How does an antibody grip a surface where greasy and polar groups lie side by side? The site here is built mostly from beta strands, on a HypC/HybG/HupF family hydrogenase formation chaperone from Spartinivicinus. It mixes isoleucine, leucine and valine with glutamate, glutamine and arginine, so a binder must cover hydrocarbon without burying polar groups unpaired.

Target sequence: MCLGIPAKIIAITDLANSLALAETAGVQRQVSVAMLTLKGKTIESLVGEWVLLHVGFAMALINQEEADRALDLLAQMDPDSQ

Starting antibody Fv: VH: QVQLQESGPGLVKPSETLSLTCTVSGGSVSNVKAYWGWIRQPPGKGLEWIGSIYASGTTYYNPSLKSRVTISVDTSKNQFSLKMNSMTAADTAVYYCARADIYVDKEKGGQVSPAFAYWGQGTLVTVSS VL: QSALTQPPSVSGAPGQRVAISCTGSSAFNLGDSAVHWYQQLPRTAPKLLIYGNSKRPSGVPDRFSGSQSGTSASLVITGLQPEDEADYFCQSRDSSVRAQVFGTGTKVTVL

Computed backbone of the complex, before any changes:
Amino acid sequence: MCLGIPAKIIAITDLANSLALAETAGVQRQVSVAMLTLKGKTIESLVGEWVLLHVGFAMALINQEEADRALDLLAQMDPDSQ
Amino acid sequence: QVQLQESGPGLVKPSETLSLTCTVSGGSVSNVKAYWGWIRQPPGKGLEWIGSIYASGTTYYNPSLKSRVTISVDTSKNQFSLKMNSMTAADTAVYYCARADIYVDKEKGGQVSPAFAYWGQGTLVTVSS
Amino acid sequence: QSALTQPPSVSGAPGQRVAISCTGSSAFNLGDSAVHWYQQLPRTAPKLLIYGNSKRPSGVPDRFSGSQSGTSASLVITGLQPEDEADYFCQSRDSSVRAQVFGTGTKVTVL
Repeated sequence: MCLGIPAKIIAITDLANSLALAETAGVQRQVSVAMLTLKGKTIESLVGEWVLLHVGFAMALINQEEADRALDLLAQMDPDSQ
Repeated sequence: QVQLQESGPGLVKPSETLSLTCTVSGGSVSNVKAYWGWIRQPPGKGLEWIGSIYASGTTYYNPSLKSRVTISVDTSKNQFSLKMNSMTAADTAVYYCARADIYVDKEKGGQVSPAFAYWGQGTLVTVSS
Repeated sequence: QSALTQPPSVSGAPGQRVAISCTGSSAFNLGDSAVHWYQQLPRTAPKLLIYGNSKRPSGVPDRFSGSQSGTSASLVITGLQPEDEADYFCQSRDSSVRAQVFGTGTKVTVL
């Protein structure tokens, strides 16, 4: 099973190509939100929302509680934090 | 054409709080691509980034100033604001508001670097008794 | 204590070439983020001159060029004009503290 990475959509970087800036634990990266817009979400409505990332794609919206739980799990798995 | 204008007091007493507002025209403070920042420049000195706020409301602050700085957005007035507590003479500077566009370098692994393309004209804030 | 170091001043005669360096410290590696450059004419706000290491916004003459190699960046002005007399600042992101950092600034004097 591939582990989904929780990230917050903090801004849109490219409206035409459905690209957004996402942040996980202070690390920022550009990701595709095209899968969510195909499900009927407007790209603008994604700003401020939490998503699960897989290989640079936002696959699902998640709530804050789910994001916090996933972030706690990632922090436990970080070899540099052991 | 996005335009930025700083407003607020030009004189602040030591230990008091500075409150500045940036009014955005020709665009929306709620623009989903925007990164709104405050930068200051002491007379005859260089530029110092104070902090910024993303479209999401997420804020980042200069670590040396973080304990006394708050940046916020007021969508009803199309403004974003800076509050800085505990002002001293060392805080005397021209204060700029600015908007960055987020540059992403796809060829270097998607490196993210804001570039401040839009600036207000600046407002001098003097800290004096 | 992030810093980007620039020479305090450079000068040249009209038509000549000048170069301005921008270097990080041991704690701040420029190779991780793009470098942007700003021109500040006397008593005015900074103006974005170069972004993404080497890209020019619309309206910036091609005599301004930027590059980044290893741990340093450079702004080059060819065909120096009297109106180029200004202060120049580099800027990049320090990823270790998620902060924007401006260089110390360089005054360009046209002789």

Antibody residues are marked VH or VL and numbered sequentially along each chain. All structures and outcomes here are computed, so every statement about binding is a prediction and none is a measurement. Each candidate is built on the current lead, the best design so far, and compared with it.

What does VH I102L do in CDR-H3, where the isoleucine rests against target T13 and L21? Predicted affinity is essentially unchanged, and the starting design stays. The leucine only grazes target A11, I12 and T13. VH Y54 gains contact with target A11, while hydrogen bonds to target Q28 and I10 disappear, so gains and losses may roughly cancel.

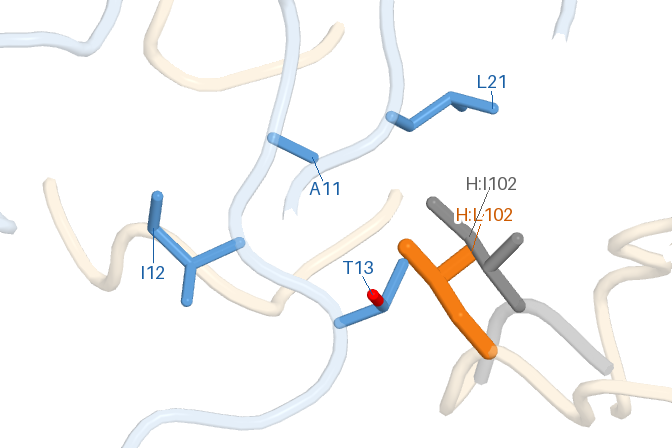
VH I102L with target A11, I12, T13 and L21, showing the old side chain in gray, the new one in orange and the target in blue. The close-ups each come from a single predicted structure, whose polar contacts are dashed; the text counts only contacts that most of the models share.

How does VH K33F fare in CDR-H1, where the lysine lies against target I12 and L15? It is strongly disfavored by the calculation and is dropped. No reliable pose emerges, so the new contacts are unknown. Hydrophobic neighbors might seem to invite phenylalanine, but a rigid ring may not fit where a flexible chain does.

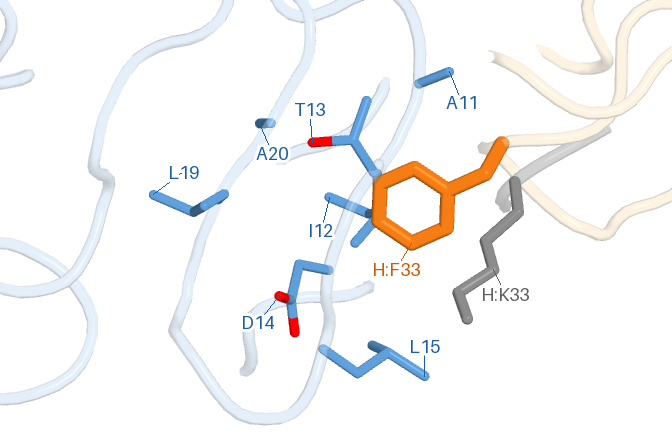
VH K33F laid onto the earlier pose, near target I12, T13 and L15.

What comes of VH Y54H + V112E? The CDR-H2 tyrosine covers target I10 and L21 and hydrogen-bonds to target Q28, while the CDR-H3 valine also touches L21. Predicted affinity decreases sharply, and the pair is rejected. The complex cannot be modeled with confidence. Both mutations bring polar groups toward the same leucine, a plausible penalty, though their effects cannot be separated.

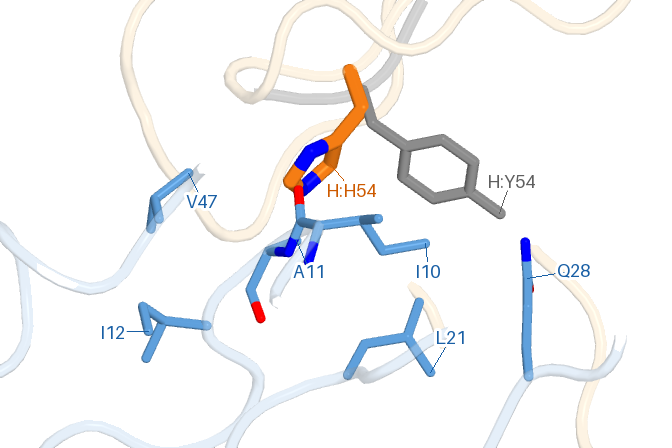
VH Y54H laid onto the earlier pose, near target I10, A11, L21 and Q28.

What about VH I102L + VL K55N, pairing the isoleucine on target T13 and L21 with a CDR-L2 lysine that has no steady contact? The combination is expected to enhance affinity and becomes the current lead. The pose shifts: VH Y54 and S56 meet target A11, and VH T58 hydrogen-bonds to the backbone of target I10. VH V32 loses its bond to target I12 and its contacts with target E44 and V47. Since VH L102 only brushes target T13 and VL N55 stays out of contact, the benefit is probably indirect. The leucine alone was neutral, which points to the asparagine or the pairing.

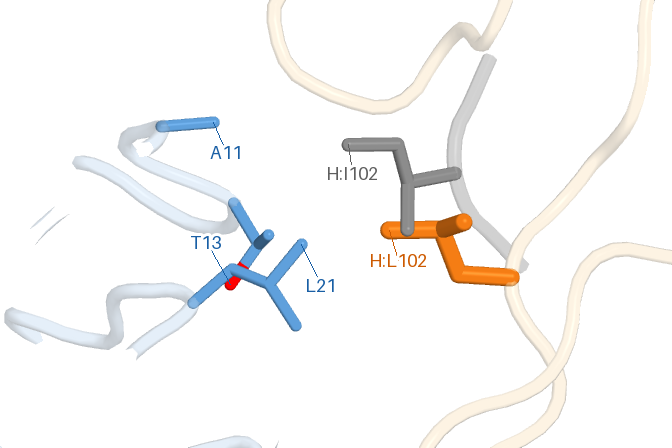
VH I102L with target A11, T13 and L21.

How does the site take VH V112Y + VL R98D? The valine now touches target L21, Q28, R29 and Q30 and makes a backbone hydrogen bond with Q28, while the CDR-L3 arginine lies against target G26 and forms a salt bridge with target E23. The calculation heavily disfavors the pair, so the lead stands. In a shifted pose, both new residues hydrogen-bond to Q28, but the tyrosine loses R29, Q30 and the backbone pairing. Its bulk may disturb the fit along the strand, and an aspartate near E23 may be repelled.

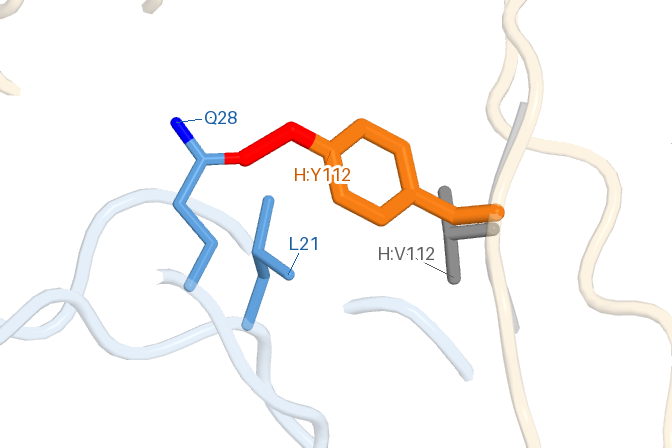
VH V112Y with target L21 and Q28, the old binder laid onto the new pose.

What happens with VH Y54F + G109Y + Q111I? The tyrosine touches target A11 and L21 and bonds to target Q28; in CDR-H3, the glycine skims target R29 and the glutamine rests on target V27. A large drop in predicted affinity rules this candidate out. VH F54 covers target I10, A11 and L21 without the hydrogen bond, VH Y109 makes a backbone bond to R29, and VH I111 touches V27 and R29. These contacts do not explain the loss, though replacing glycine could strain the loop.

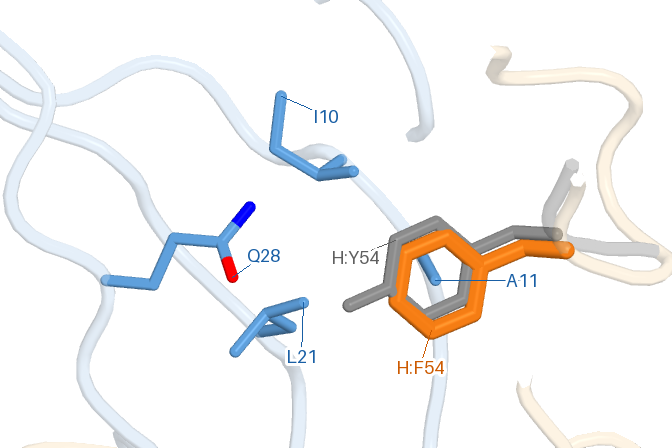
VH Y54F with target I10, A11, L21 and Q28.

What does VH G110P do to a glycine whose backbone hydrogen-bonds with that of target Q30? It is expected to reduce affinity greatly and is discarded. The model finds no dependable pose. Proline lacks an amide hydrogen and restricts backbone angles, either of which could spoil pairing with the target strand.

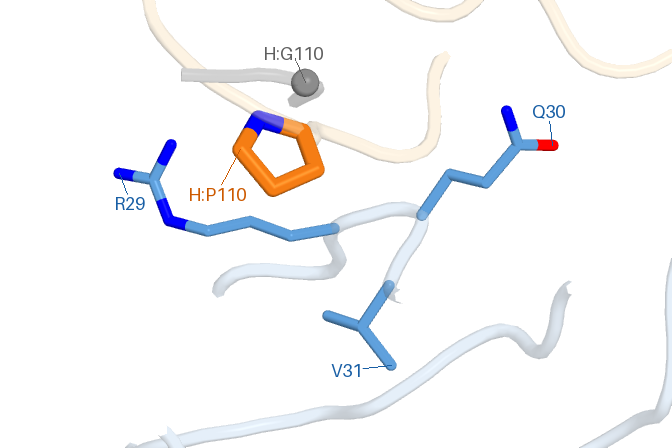
VH G110P laid onto the earlier pose, near target R29, Q30 and V31.

And VH V32L, at a CDR-H1 valine that now touches target I12 and T13? Predicted affinity increases, making this the current lead. The leucine restores the backbone bond with target I12 and lies against target I12, E44 and V47, while VH K33 also meets I12. The longer side chain probably reaches this patch more easily, outweighing the loss of hydrogen bonds from VH Y54 to target Q28 and from VH T58 to target I10.

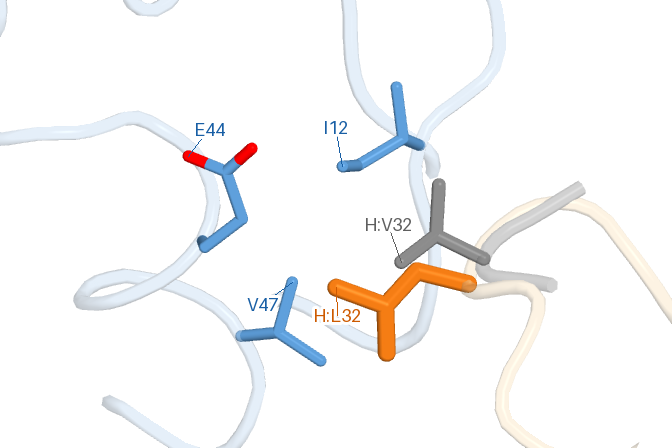
VH V32L with target I12, E44 and V47, the old binder laid onto the new pose.

How does VH K33S compare, given that the lysine leans on target I12? The calculation favors it, and it is carried forward. The serine hydrogen-bonds to the backbone of I12. A short polar side chain seems to suit this spot beside the strand better than a long lysine or a bulky phenylalanine.

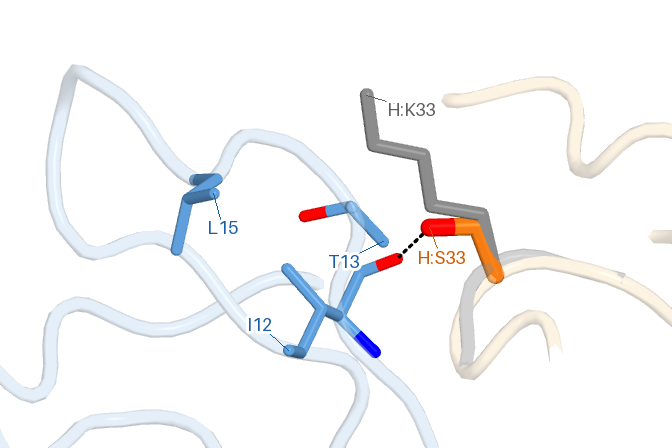
VH K33S with target I12, T13 and L15.

What follows from VH S33K + V112Q, replacing the serine bonded to target I12 and the valine that spans target L21 and Q28 through Q30? Predicted affinity falls steeply, and the lead is retained. No trustworthy pose is found. Restoring lysine undoes the previous gain, but the earlier lysine design still had a defined pose. That suggests glutamine adds harm, perhaps by placing a polar amide against L21.

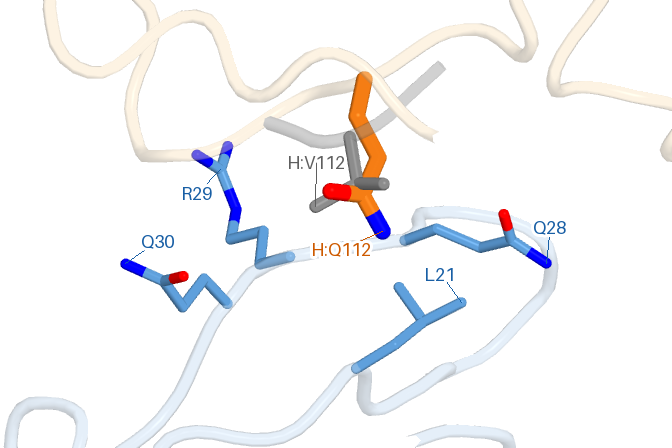
VH V112Q laid onto the earlier pose, near target L21, Q28, R29 and Q30.

What is the effect of VL D32S, at a CDR-L1 aspartate with no steady target contact? The calculation is indifferent, so the aspartate stays. The serine makes no lasting contact either, and the charge here appears to matter little.

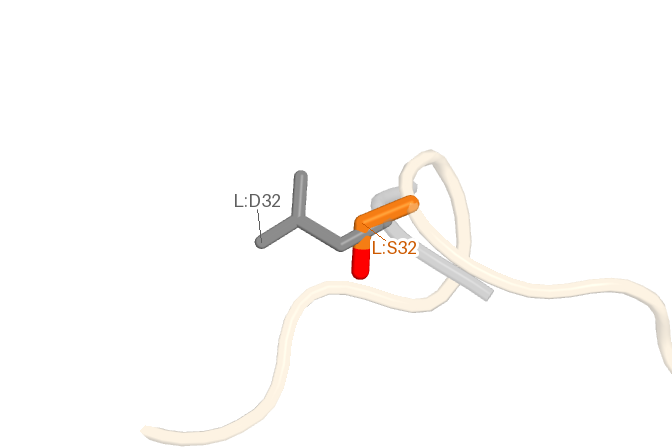
VL D32S, with no target residue close enough to draw.

What about VH A34V + Y35S + P114S, at CDR-H1 and CDR-H3 positions that likewise lack steady contacts? Together they are expected to enhance affinity, and the candidate becomes the current lead. The new residues also stay off the target, but VH L102 now meets target L21 and VH V104 meets target T13. Meanwhile VH T58 leaves target I10, VH Y60 loses a bond to target Q28, and VL S95 loosens from target V27. The loops may settle differently, though no single mutation can be credited.

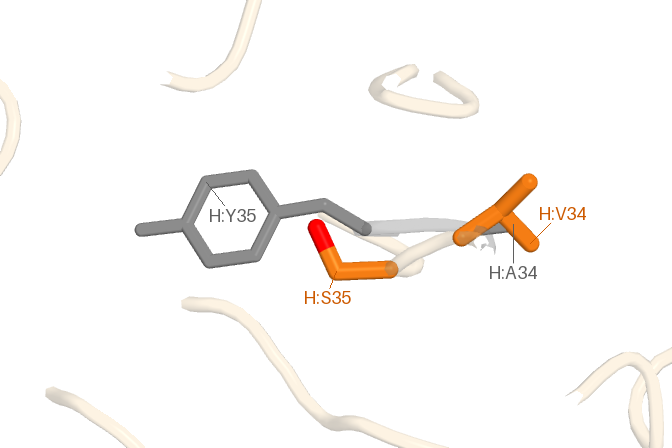
VH A34V and Y35S, with no target residue close enough to draw.

How does VH K106S + VH V112Y + VL S95L turn out? The lysine grazes target Q30, the valine covers target L21 and runs along Q28 through Q30, and the serine brushes target G26 and V27. This set is strongly disfavored by the calculation and is set aside. VH Y112 keeps only L21, VH S106 has no steady contact, and VL L95 just reaches G26. VL R93 gives up its salt bridge to target E23 and its bond to the G26 backbone. New bonds from VL R93 and VH Y60 to Q28 apparently cannot compensate. Tyrosine again accompanies lost strand pairing, making it a suspect.

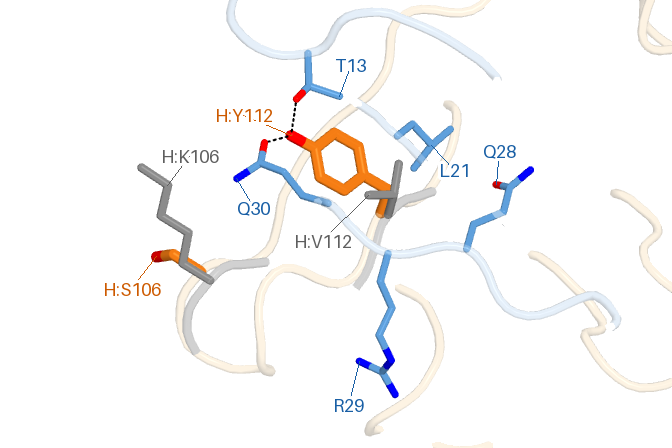
VH V112Y and K106S with target T13, L21, Q28, R29 and Q30.

What results from VH Y54L + K106R, where the tyrosine covers target I10, A11 and L21 and the lysine skims target Q30? Predicted affinity decreases greatly, so neither is kept. The pose shifts, the leucine only brushes I10 and A11, and the arginine finds no steady partner. Leucine probably cannot span this patch as the ring does, although the arginine may share the blame.

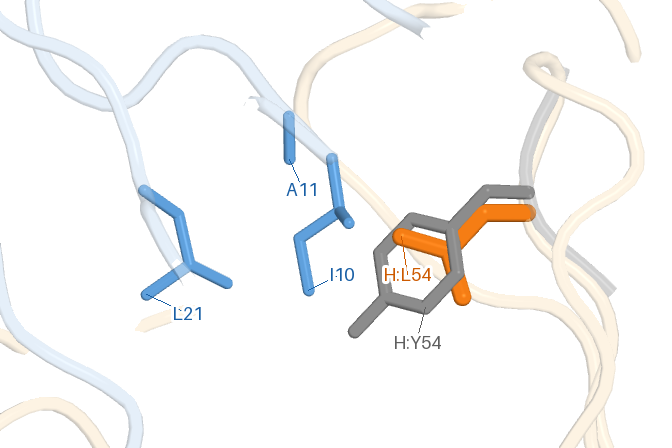
VH Y54L with target I10, A11 and L21.

What does VL R98G do to the arginine that pairs with target E23 and lies against target G26? Predicted affinity holds about level, and the lead is unchanged. The glycine makes no steady contact. The salt bridge seems dispensable, perhaps because VL R93 also pairs with E23 in the lead. The earlier loss with VL R98D therefore more likely reflects the added acid or the accompanying VH V112Y.

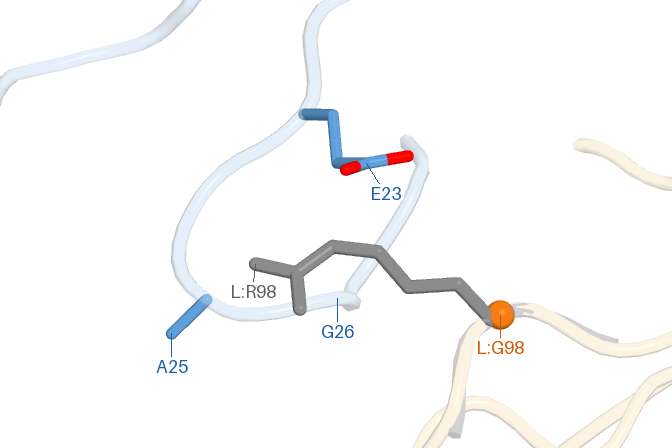
VL R98G with target E23, A25 and G26.

The best design overall carries VH V32L + K33S + A34V + Y35S + I102L + P114S and VL K55N. Its predicted affinity is far higher than the start's, and its interface is modeled with confidence.

Final design: VH: QVQLQESGPGLVKPSETLSLTCTVSGGSVSNLSVSWGWIRQPPGKGLEWIGSIYASGTTYYNPSLKSRVTISVDTSKNQFSLKMNSMTAADTAVYYCARADLYVDKEKGGQVSSAFAYWGQGTLVTVSS VL: QSALTQPPSVSGAPGQRVAISCTGSSAFNLGDSAVHWYQQLPRTAPKLLIYGNSNRPSGVPDRFSGSQSGTSASLVITGLQPEDEADYFCQSRDSSVRAQVFGTGTKVTVL

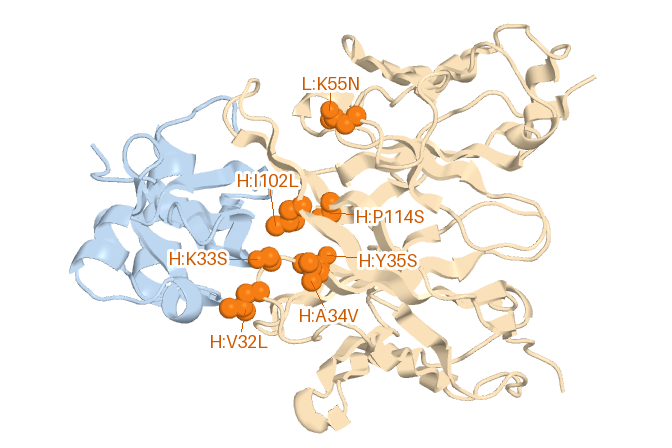
The final complex, with the target in pale blue, the binder in pale orange and side chains that differ from the start as orange spheres.

So what does this target want from a binder? The predictions favor backbone pairing with its strands, supported by well-sized hydrophobic side chains. At target I12, they favor leucine at VH 32, reaching target E44 and V47, and a small hydrogen-bonding serine at VH 33. Along target Q28 to Q30, they favor flexible VH G110 and compact, nonpolar VH V112. VH Y54 covers target I10, A11 and L21, helped at L21 by VH L102 and V112. Target E23 is met by VH Y60 and VL R93, while VL R98 appears optional.

The calculations argue against phenylalanine at VH 33 and proline at VH 110. They also caution against bulky or polar residues at VH 112, replacing VH Y54, and an acid at VL 98, although those mutations were tested only in combinations. Positions outside the contact surface deserve attention too, since changing them can raise predicted affinity, probably by adjusting how the loops sit.